# Fitting a nanobody to a DUF4258 protein

How does a binder cover a surface that is both greasy and positively charged? This site on the DUF4258 domain-containing protein from Candidatus Bathyarchaeota archaeon sets leucines and aromatic rings among lysines and arginines, beside a strand whose backbone offers hydrogen bonds. A partner has to bury the nonpolar groups without stranding the polar ones. All structures and binding outcomes here are computed predictions, not laboratory measurements.

Target sequence: MIKYSIHARDKLKLLSEFSIDESIVEKSLIEPNEVYYDSLLSSPIAVKKLNEDAGVIIAFVKEDKDIKVLTIYYTTKLNKVVDAKIRSGRWIKVG

Starting nanobody: EVQLVESGGGLVQAGGFLRLSCELRGSDDDLKISAWFRQAPGKEREFVAGMGSSTLYAEFVKGRFTISRDNAKSTVYLQMSSLKPEDTAIYFCARSYIDLLDNSLSYYDYWGRGTQVTVSS

Co-folded model of the target and the binder:
């Protein structure tokens, strides 16, 4: 079961203008393109590519059988975000 | 290669003014989201102000600071007024490729080394 933090719900409302909804978030958690660990957030990060340039980045935590979404990011510069996070040592690829 | 270089810090008396500057070297027009954070000794780094298509300020700012930019110089400013001793901190600028402005540290992709602001009573 996928749960959303209050912050993640607020972010999702804002992201609706980019056509990012719960369906896309759920798909991104089930079938991510890549998974990272964020050393600052101490949480796993799912990355889902939506097109050539754009993607969704989801910070989440596993709670027993559930997944709790902590926050959701959208970017039209996905490769640049990922590259910057890896170069800084902030993200470590785990899957 | 992207580098963020802060300047304009220093020692100032309470009630005083400072303008911090943050130059983006290595020009990347996609880094349109800018922010200032600060970190006092023994404390966590905290959001001060951010700018994208709109602006966002931390509650403690209470109108005393203004974020602005000069795109021709690839520079973001923090105009600080009515400075208080509790504003003493290292001030960091940051930039993000992410499309929405946010006050979370995790949002920002590049960081400067920081500039010291010291406000004496």
């Amino acid at each position: 079961m996928i749960k959303y933090s209050i912050h993640a719900r607020d972010k999702l409302k804002l992201l609706s203008e980019f056509s990012i909804d719960e369906s896309i978030v759920e798909k991104s958690l089930i079938e991510p393109n890549e998974v990272y660990y964020d050393s600052l957030l101490s949480s796993p990060i799912a990355v889902k590519k939506l097109n050539e340039d754009a993607g969704v980045i989801i910070a989440f935590v596993k709670e027993d059988k559930d997944i709790k979404v902590l926050t959701i990011y959208y970017t039209t510069k996905l490769n640049k975000v990922v590259d910057a996070k890896i170069r800084s040592g902030r993200w470590i690829k785990v899957g | 290669e992207v580098q963020l270089v802060e300047s304009g810090g220093g020692l100032v008396q309470a009630g005083g003014f400072l303008r911090l500057s943050c130059e983006l070297r290595g020009s990347d027009d996609d880094l349109k989201i800018s922010a200032w954070f600060r970190q006092a000794p023994g404390k966590e780094r905290e959001f001060v102000a951010g700018m994208g298509s709109s602006t966002l300020y931390a509650e403690f700012v209470k109108g005393r600071f203004t974020i602005s930019r000069d795109n021709a110089k690839s520079t973001v400013y923090l105009q600080m007024s009515s400075l208080k001793p509790e504003d003493t901190a290292i001030y960091f600028c940051a930039r993000s490729y992410i499309d929405l402005l946010d006050n979370s540290l995790s949002y920002y992709d590049y960081w400067g080394r920081g500039t010291q602001v010291t406000v004496s009573s």

Residues are numbered sequentially along each chain, not by an antibody scheme. The binder's CDR1 pairs D28 and D30 with target K80, and CDR3 supplies the remaining contacts. Each round alters the working design, the best one so far. Changes lie in the binder's CDR3 unless stated otherwise.

## Round 1

Q: Would swapping the working design for the S106->K, Y108->N variant improve predicted binding?

A: No, it is a setback, and both changes are dropped. Binder S106 rests against target L41 and hydrogen-bonds to target Y73, while backbone bonds tie this stretch to target K85 and R90. The variant cannot be placed reliably. A lysine may be unwelcome near those positive charges, though losing the tyrosine could also matter.

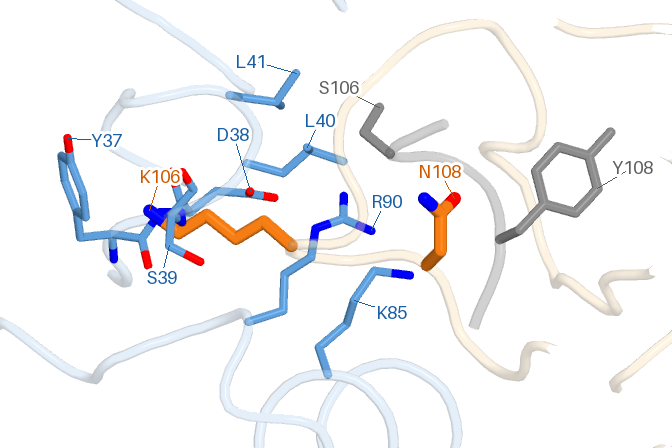
S106->K and Y108->N laid onto the earlier pose near target L41, K85 and R90, with old side chains gray, new ones orange and target residues blue. Each close-up shows one of several predicted models, with close polar atoms joined by dashes; the text goes by what most predictions agree on, which may be fewer bonds.

## Round 2

Q: Is the Y97->M, D99->I variant predicted to improve on the working design?

A: No, it is a step backward and is set aside. Binder Y97 lies against target K77, K80 and V81, and binder D99 hydrogen-bonds to target Y74 and T76. No dependable arrangement emerges afterward. Methionine lacks the flat ring and isoleucine cannot form side-chain hydrogen bonds, so either could be responsible.

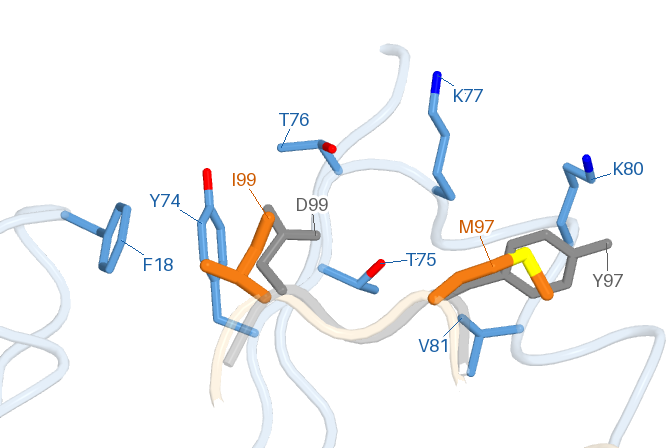
Y97->M and D99->I beside target Y74, T76, K77, K80 and V81.

## Round 3

Q: What would you expect Y97->N with S106->D to do to binding strength?

A: Probably weaken it, by the prediction, so the starting design stays. The new contacts are uncertain. Asparagine offers little surface to replace the ring against target K77, K80 and V81, while aspartate brings charge beside nonpolar target L41. Both are plausible costs, even on a positively charged site.

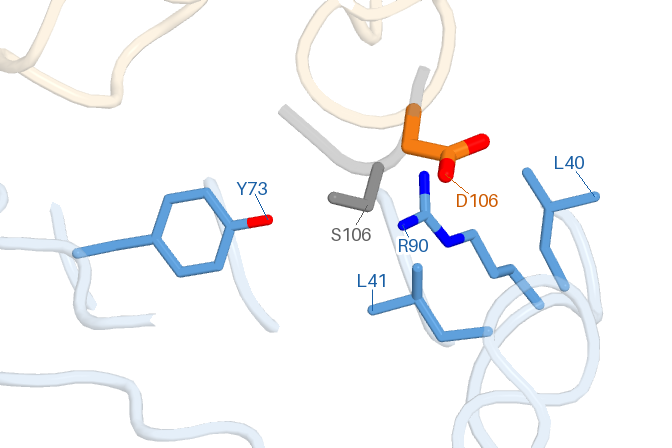
S106->D near target L40, L41, Y73 and R90.

## Round 4

Q: Does Y107->I with Y110->W weaken predicted binding?

A: No, it strengthens it in the model, and both changes enter the working design. Binder I107 keeps the contact with target Y73, and binder W110 the one with target A84. Elsewhere, binder L105, S106 and framework W111 gain contact with target L41, Y73 and L40 respectively, while some bonds to target T75 and T76 disappear. The nonpolar surfaces may fit better, but neither change can be credited alone.

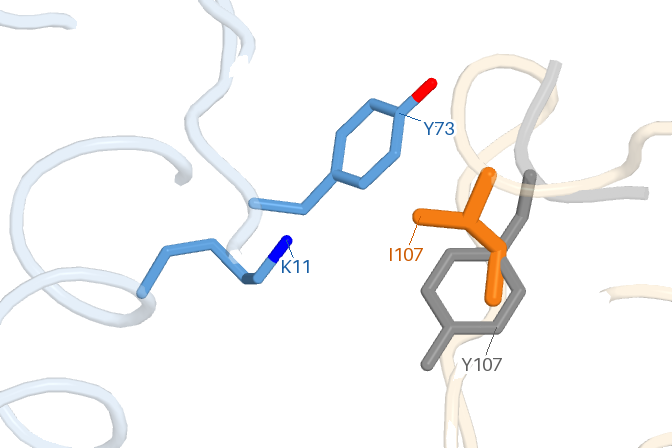
Y107->I beside target K11 and Y73.

## Round 5

Q: Would adopting Y97->F improve modelled binding?

A: No, it is a large setback, and Y97 stays. The tyrosine sits against target K77, K80 and V81, whereas the phenylalanine variant finds no convincing placement. Only a hydroxyl is removed, which suggests that a polar ring tip matters here. No hydrogen bond from that hydroxyl to the target is seen, so the contacts do not explain the size of the loss.

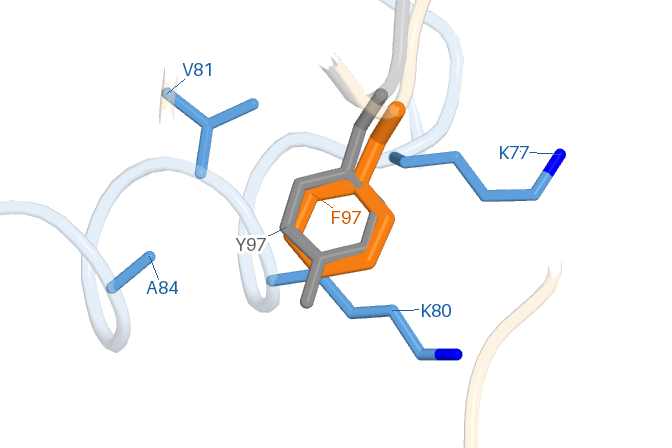
Y97->F laid onto the earlier pose, with target K77, K80, V81 and A84.

## Round 6

Q: Is S54->R with I107->Y predicted to be an improvement?

A: No, it is a step backward, and neither is kept. Binder S54, in CDR2, has no lasting target contact, while binder I107 leans on target Y73. The variant's position is unresolved. Restoring tyrosine may undo part of the gain from round 4, but the added arginine prevents a clean comparison.

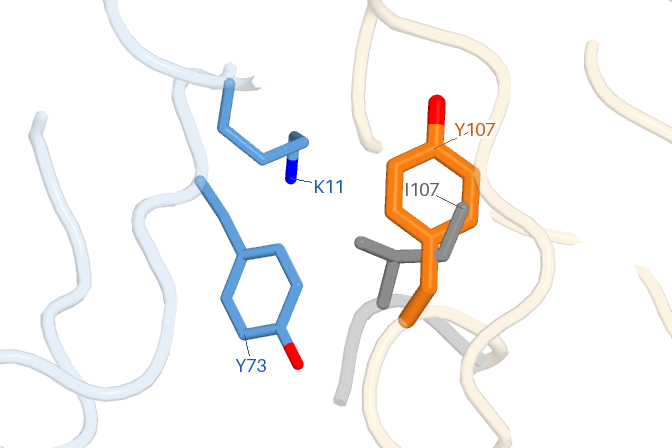
I107->Y beside target K11 and Y73.

## Round 7

Q: What is D109->W expected to do to binding, if anything?

A: The prediction is a severe weakening, so D109 remains. The aspartate touches target V81 and forms a salt bridge with target K85. With tryptophan, the complex cannot be modelled with confidence. Losing the charge pair is a likely cause, and the much larger side chain may also crowd the interface.

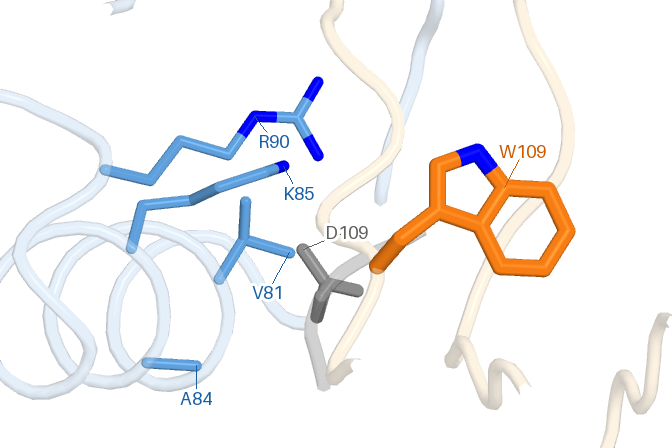
D109->W laid onto the earlier pose, with target V81, A84, K85 and R90.

## Round 8

Q: Does S104->K with Y108->R weaken computed binding?

A: Yes, greatly, and the pair is discarded. Binder S104 has no steady partner on the target, and binder Y108 makes a backbone hydrogen bond with target R90. The variant has no trustworthy placement. Both changes add positive charge to a loop facing target K85 and R90, making repulsion a reasonable inference.

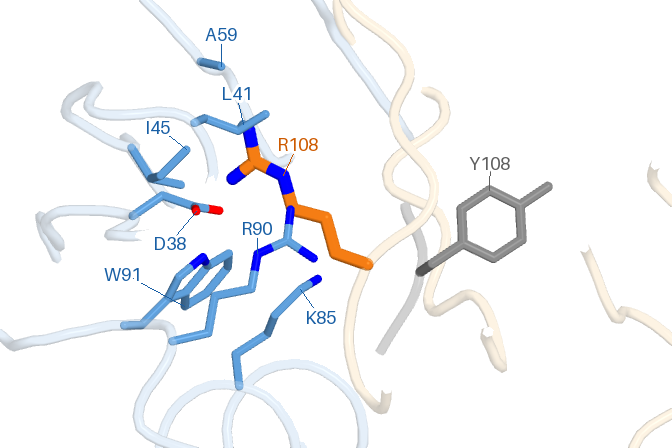
Y108->R laid onto the earlier pose, near target L41, K85, R90 and W91.

## Round 9

Q: Would switching to the D102->Y, S106->H variant improve predicted binding?

A: No, it is a major setback, and the working design stands. Binder D102 forms a salt bridge with target K11, while binder S106 nestles against target Y73 and makes backbone bonds to target Y73 and K85. The new contacts cannot be assigned. Tyrosine removes the negative charge and histidine adds a polar ring, either of which could unsettle the loop.

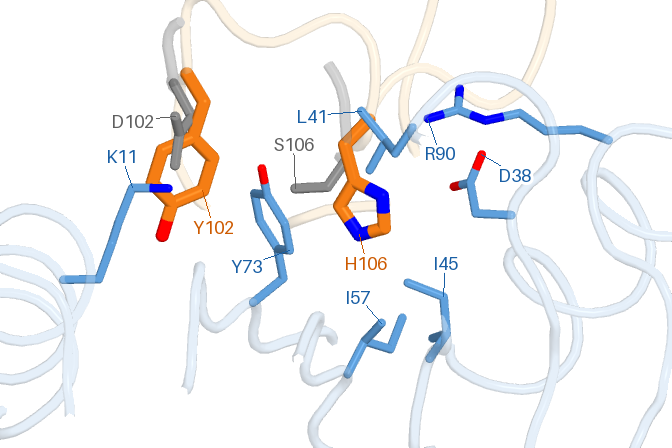
S106->H and D102->Y with target K11, L41, Y73 and R90.

## Round 10

Q: Is the D99->M, L100->V variant predicted to improve on the working design?

A: Yes, it is an improvement, and both changes carry forward. In the design from round 4, neither old residue holds a steady target contact. Now binder M99 lies against target F18 and Y74 and pairs backbone to backbone with the latter, while binder V100 meets target L14 and L15. Binder D30 gains a salt bridge with target K77 and binder Y97 regains its bond to target T75, although backbone bonds to target R90 are lost. Covering the hydrophobic patch plausibly explains the joint gain.

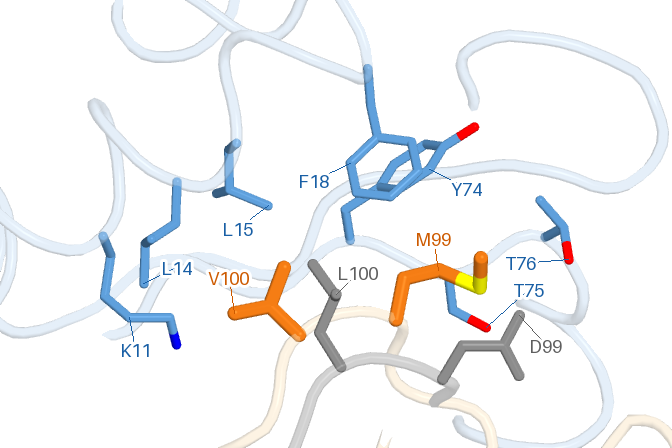
D99->M and L100->V among target L14, L15, F18 and Y74.

## Round 11

Q: What would you expect M99->N with L105->P to do to binding?

A: Probably weaken it, according to the model, so neither is retained. Binder N99 keeps the backbone pairing with target Y74 and bonds to the backbone of target T76, but gives up target F18. Binder P105 sits against target L40, which leucine only grazes. The added polar bond may not repay the lost nonpolar contact, or proline may restrict the loop unfavorably.

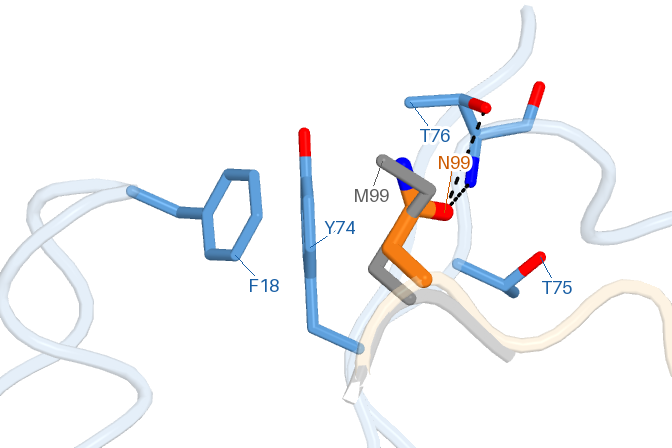
M99->N beside target F18, Y74, T75 and T76.

## Round 12

Q: Does S106->M with W110->M weaken predicted binding?

A: Yes, it does, and the working design is unchanged. Binder M106 spreads across target L41, I45 and Y73 but loses serine's hydrogen bond to that tyrosine. Binder M110 fails to hold the contact that tryptophan makes with target A84. The extra packing apparently does not offset the costs of the pair.

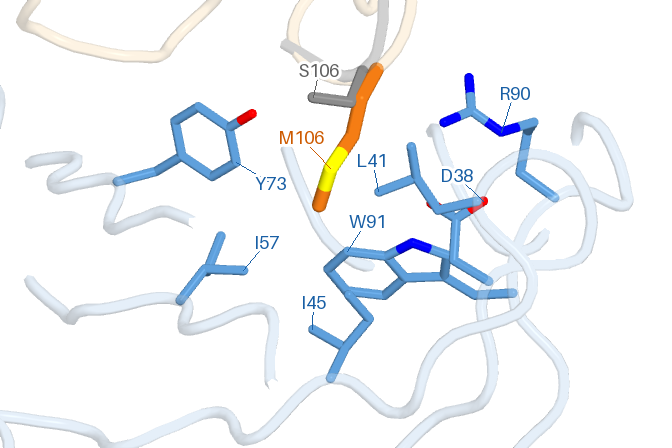
S106->M among target L41, I45, I57 and Y73.

## Round 13

Q: Would swapping the working design for the I98->G variant improve modelled binding?

A: Yes, it is a large improvement, and G98 is adopted. Isoleucine presses against target Y73 and V81, whereas glycine only brushes target Y73 and Y74. The gains appear elsewhere: binder V100 reaches target K11, binder D102 hydrogen-bonds to target H7, and binder L105 recovers a backbone bond with target R90. Binder S106 loses its hydrogen bond to target Y73. Glycine's small size and backbone freedom may let the rest of the loop settle more favorably.

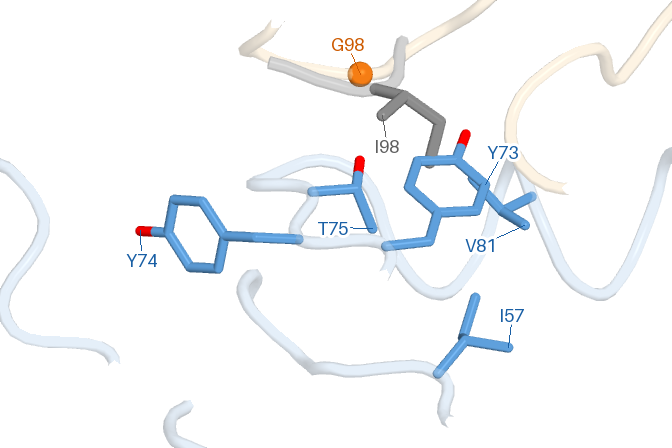
I98->G near target Y73, Y74, T75 and V81.

## Round 14

Q: Is N103->T with Y108->Q predicted to be an improvement?

A: No, it is a long step backward, and both are dropped. Binder position 103 skims target H7 before and after, and position 108 keeps its backbone bond with target R90. Binder S96 and G98 even gain hydrogen bonds to target Y73. These contacts do not explain the loss. One of the original side chains may support the loop's own shape.

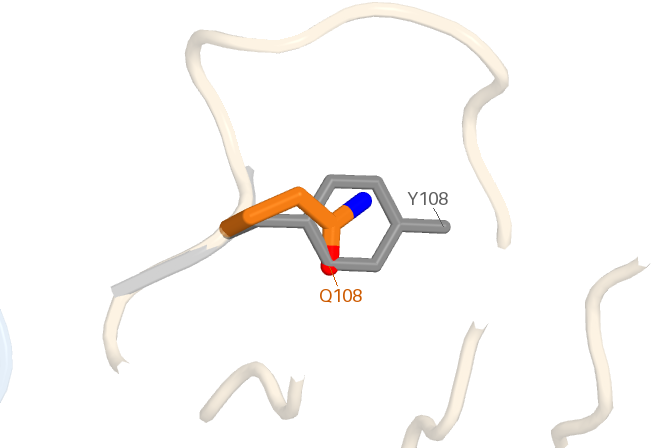
Y108->Q, with no target residue close enough to be drawn.

## Round 15

Q: What is G52->S expected to do to binding strength?

A: Probably nothing: the prediction is about the same, and G52 stays. This CDR2 position makes no persistent target contact as either glycine or serine, so the added hydroxyl seems to have nothing to contribute.

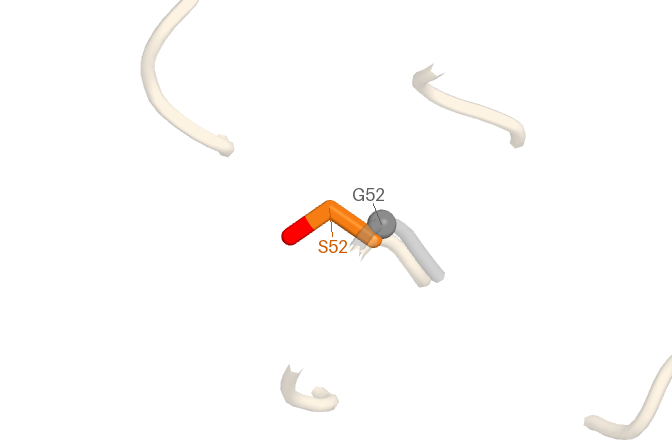
G52->S, with no target residue near enough to appear.

## Round 16

Q: Does M99->T with L105->Q weaken computed binding?

A: Yes, it does, so M99 and L105 remain. Binder T99 still touches target F18 and Y74 and adds hydrogen bonds to the latter's backbone, but loses target T76. Binder Q105 keeps target L40 but loses the backbone bond with target R90, while binder Y108 gains one with target K85. Simply reaching target F18 is therefore not enough. The more hydrophobic originals may cover these surfaces better, though their effects cannot be separated.

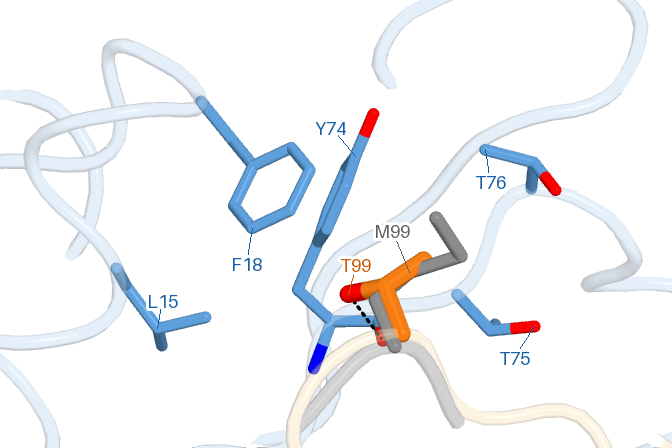
M99->T beside target L15, F18, Y74 and T76.

## Round 17

Q: Would taking S96->R with Y108->W improve predicted binding?

A: No, it is a severe setback, and neither is taken. Binder S96 lies just within reach of target Y73, and binder Y108 has its backbone bond with target R90. No reliable complex emerges for the variant. Both replacements are larger and one is positive, so crowding or repulsion could be at work.

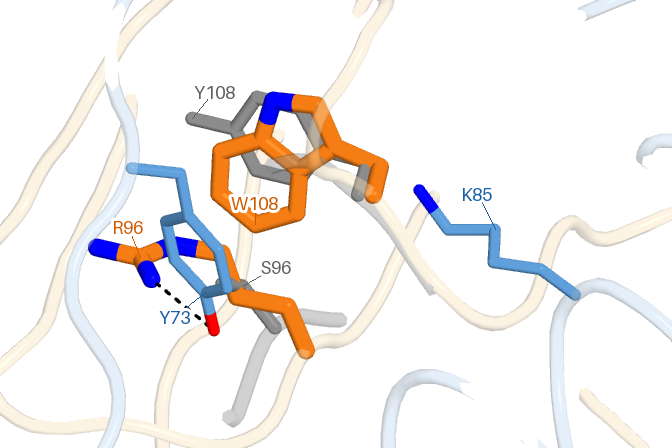
Y108->W and S96->R with target Y73 and K85.

## What this target wants from a binder

The best design is the one from round 13, carrying I98->G, D99->M, L100->V, Y107->I and Y110->W. Its predicted binding is far better than that of the start, and its interface is modelled with confidence.

Final nanobody: EVQLVESGGGLVQAGGFLRLSCELRGSDDDLKISAWFRQAPGKEREFVAGMGSSTLYAEFVKGRFTISRDNAKSTVYLQMSSLKPEDTAIYFCARSYGMVLDNSLSIYDWWGRGTQVTVSS

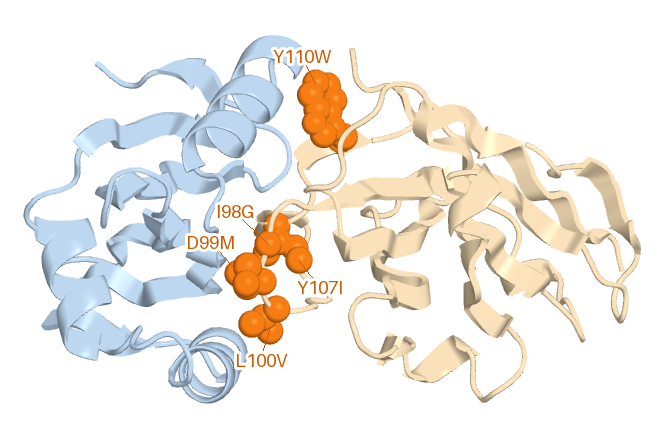
The whole final complex, with the target pale blue, the binder pale orange and side chains that differ from the start as orange spheres.

The predictions favor acidic binder residues opposite the target's lysines: D28 and D30 at target K80, D102 at target K11, and D109 at target K85. Among these, only D109 is tested alone. They also favor tyrosine at binder position 97, hydroxyl included, followed by a glycine that may let the loop settle.

Between the charge pairs, the predictions favor nonpolar side chains: binder M99 and V100 over target F18, L14 and L15, binder L105 on target L40, binder I107 on target Y73, and binder W110 on target A84. These preferences come from paired changes, as does the case for keeping a small serine at binder position 106 and tyrosine at 108.

The predictions disfavor adding positive charge to CDR3, trading its salt bridges for aromatic bulk, and making its hydrophobic contacts more polar. An extra hydrogen bond or a larger side chain appears to help only if the whole loop still fits.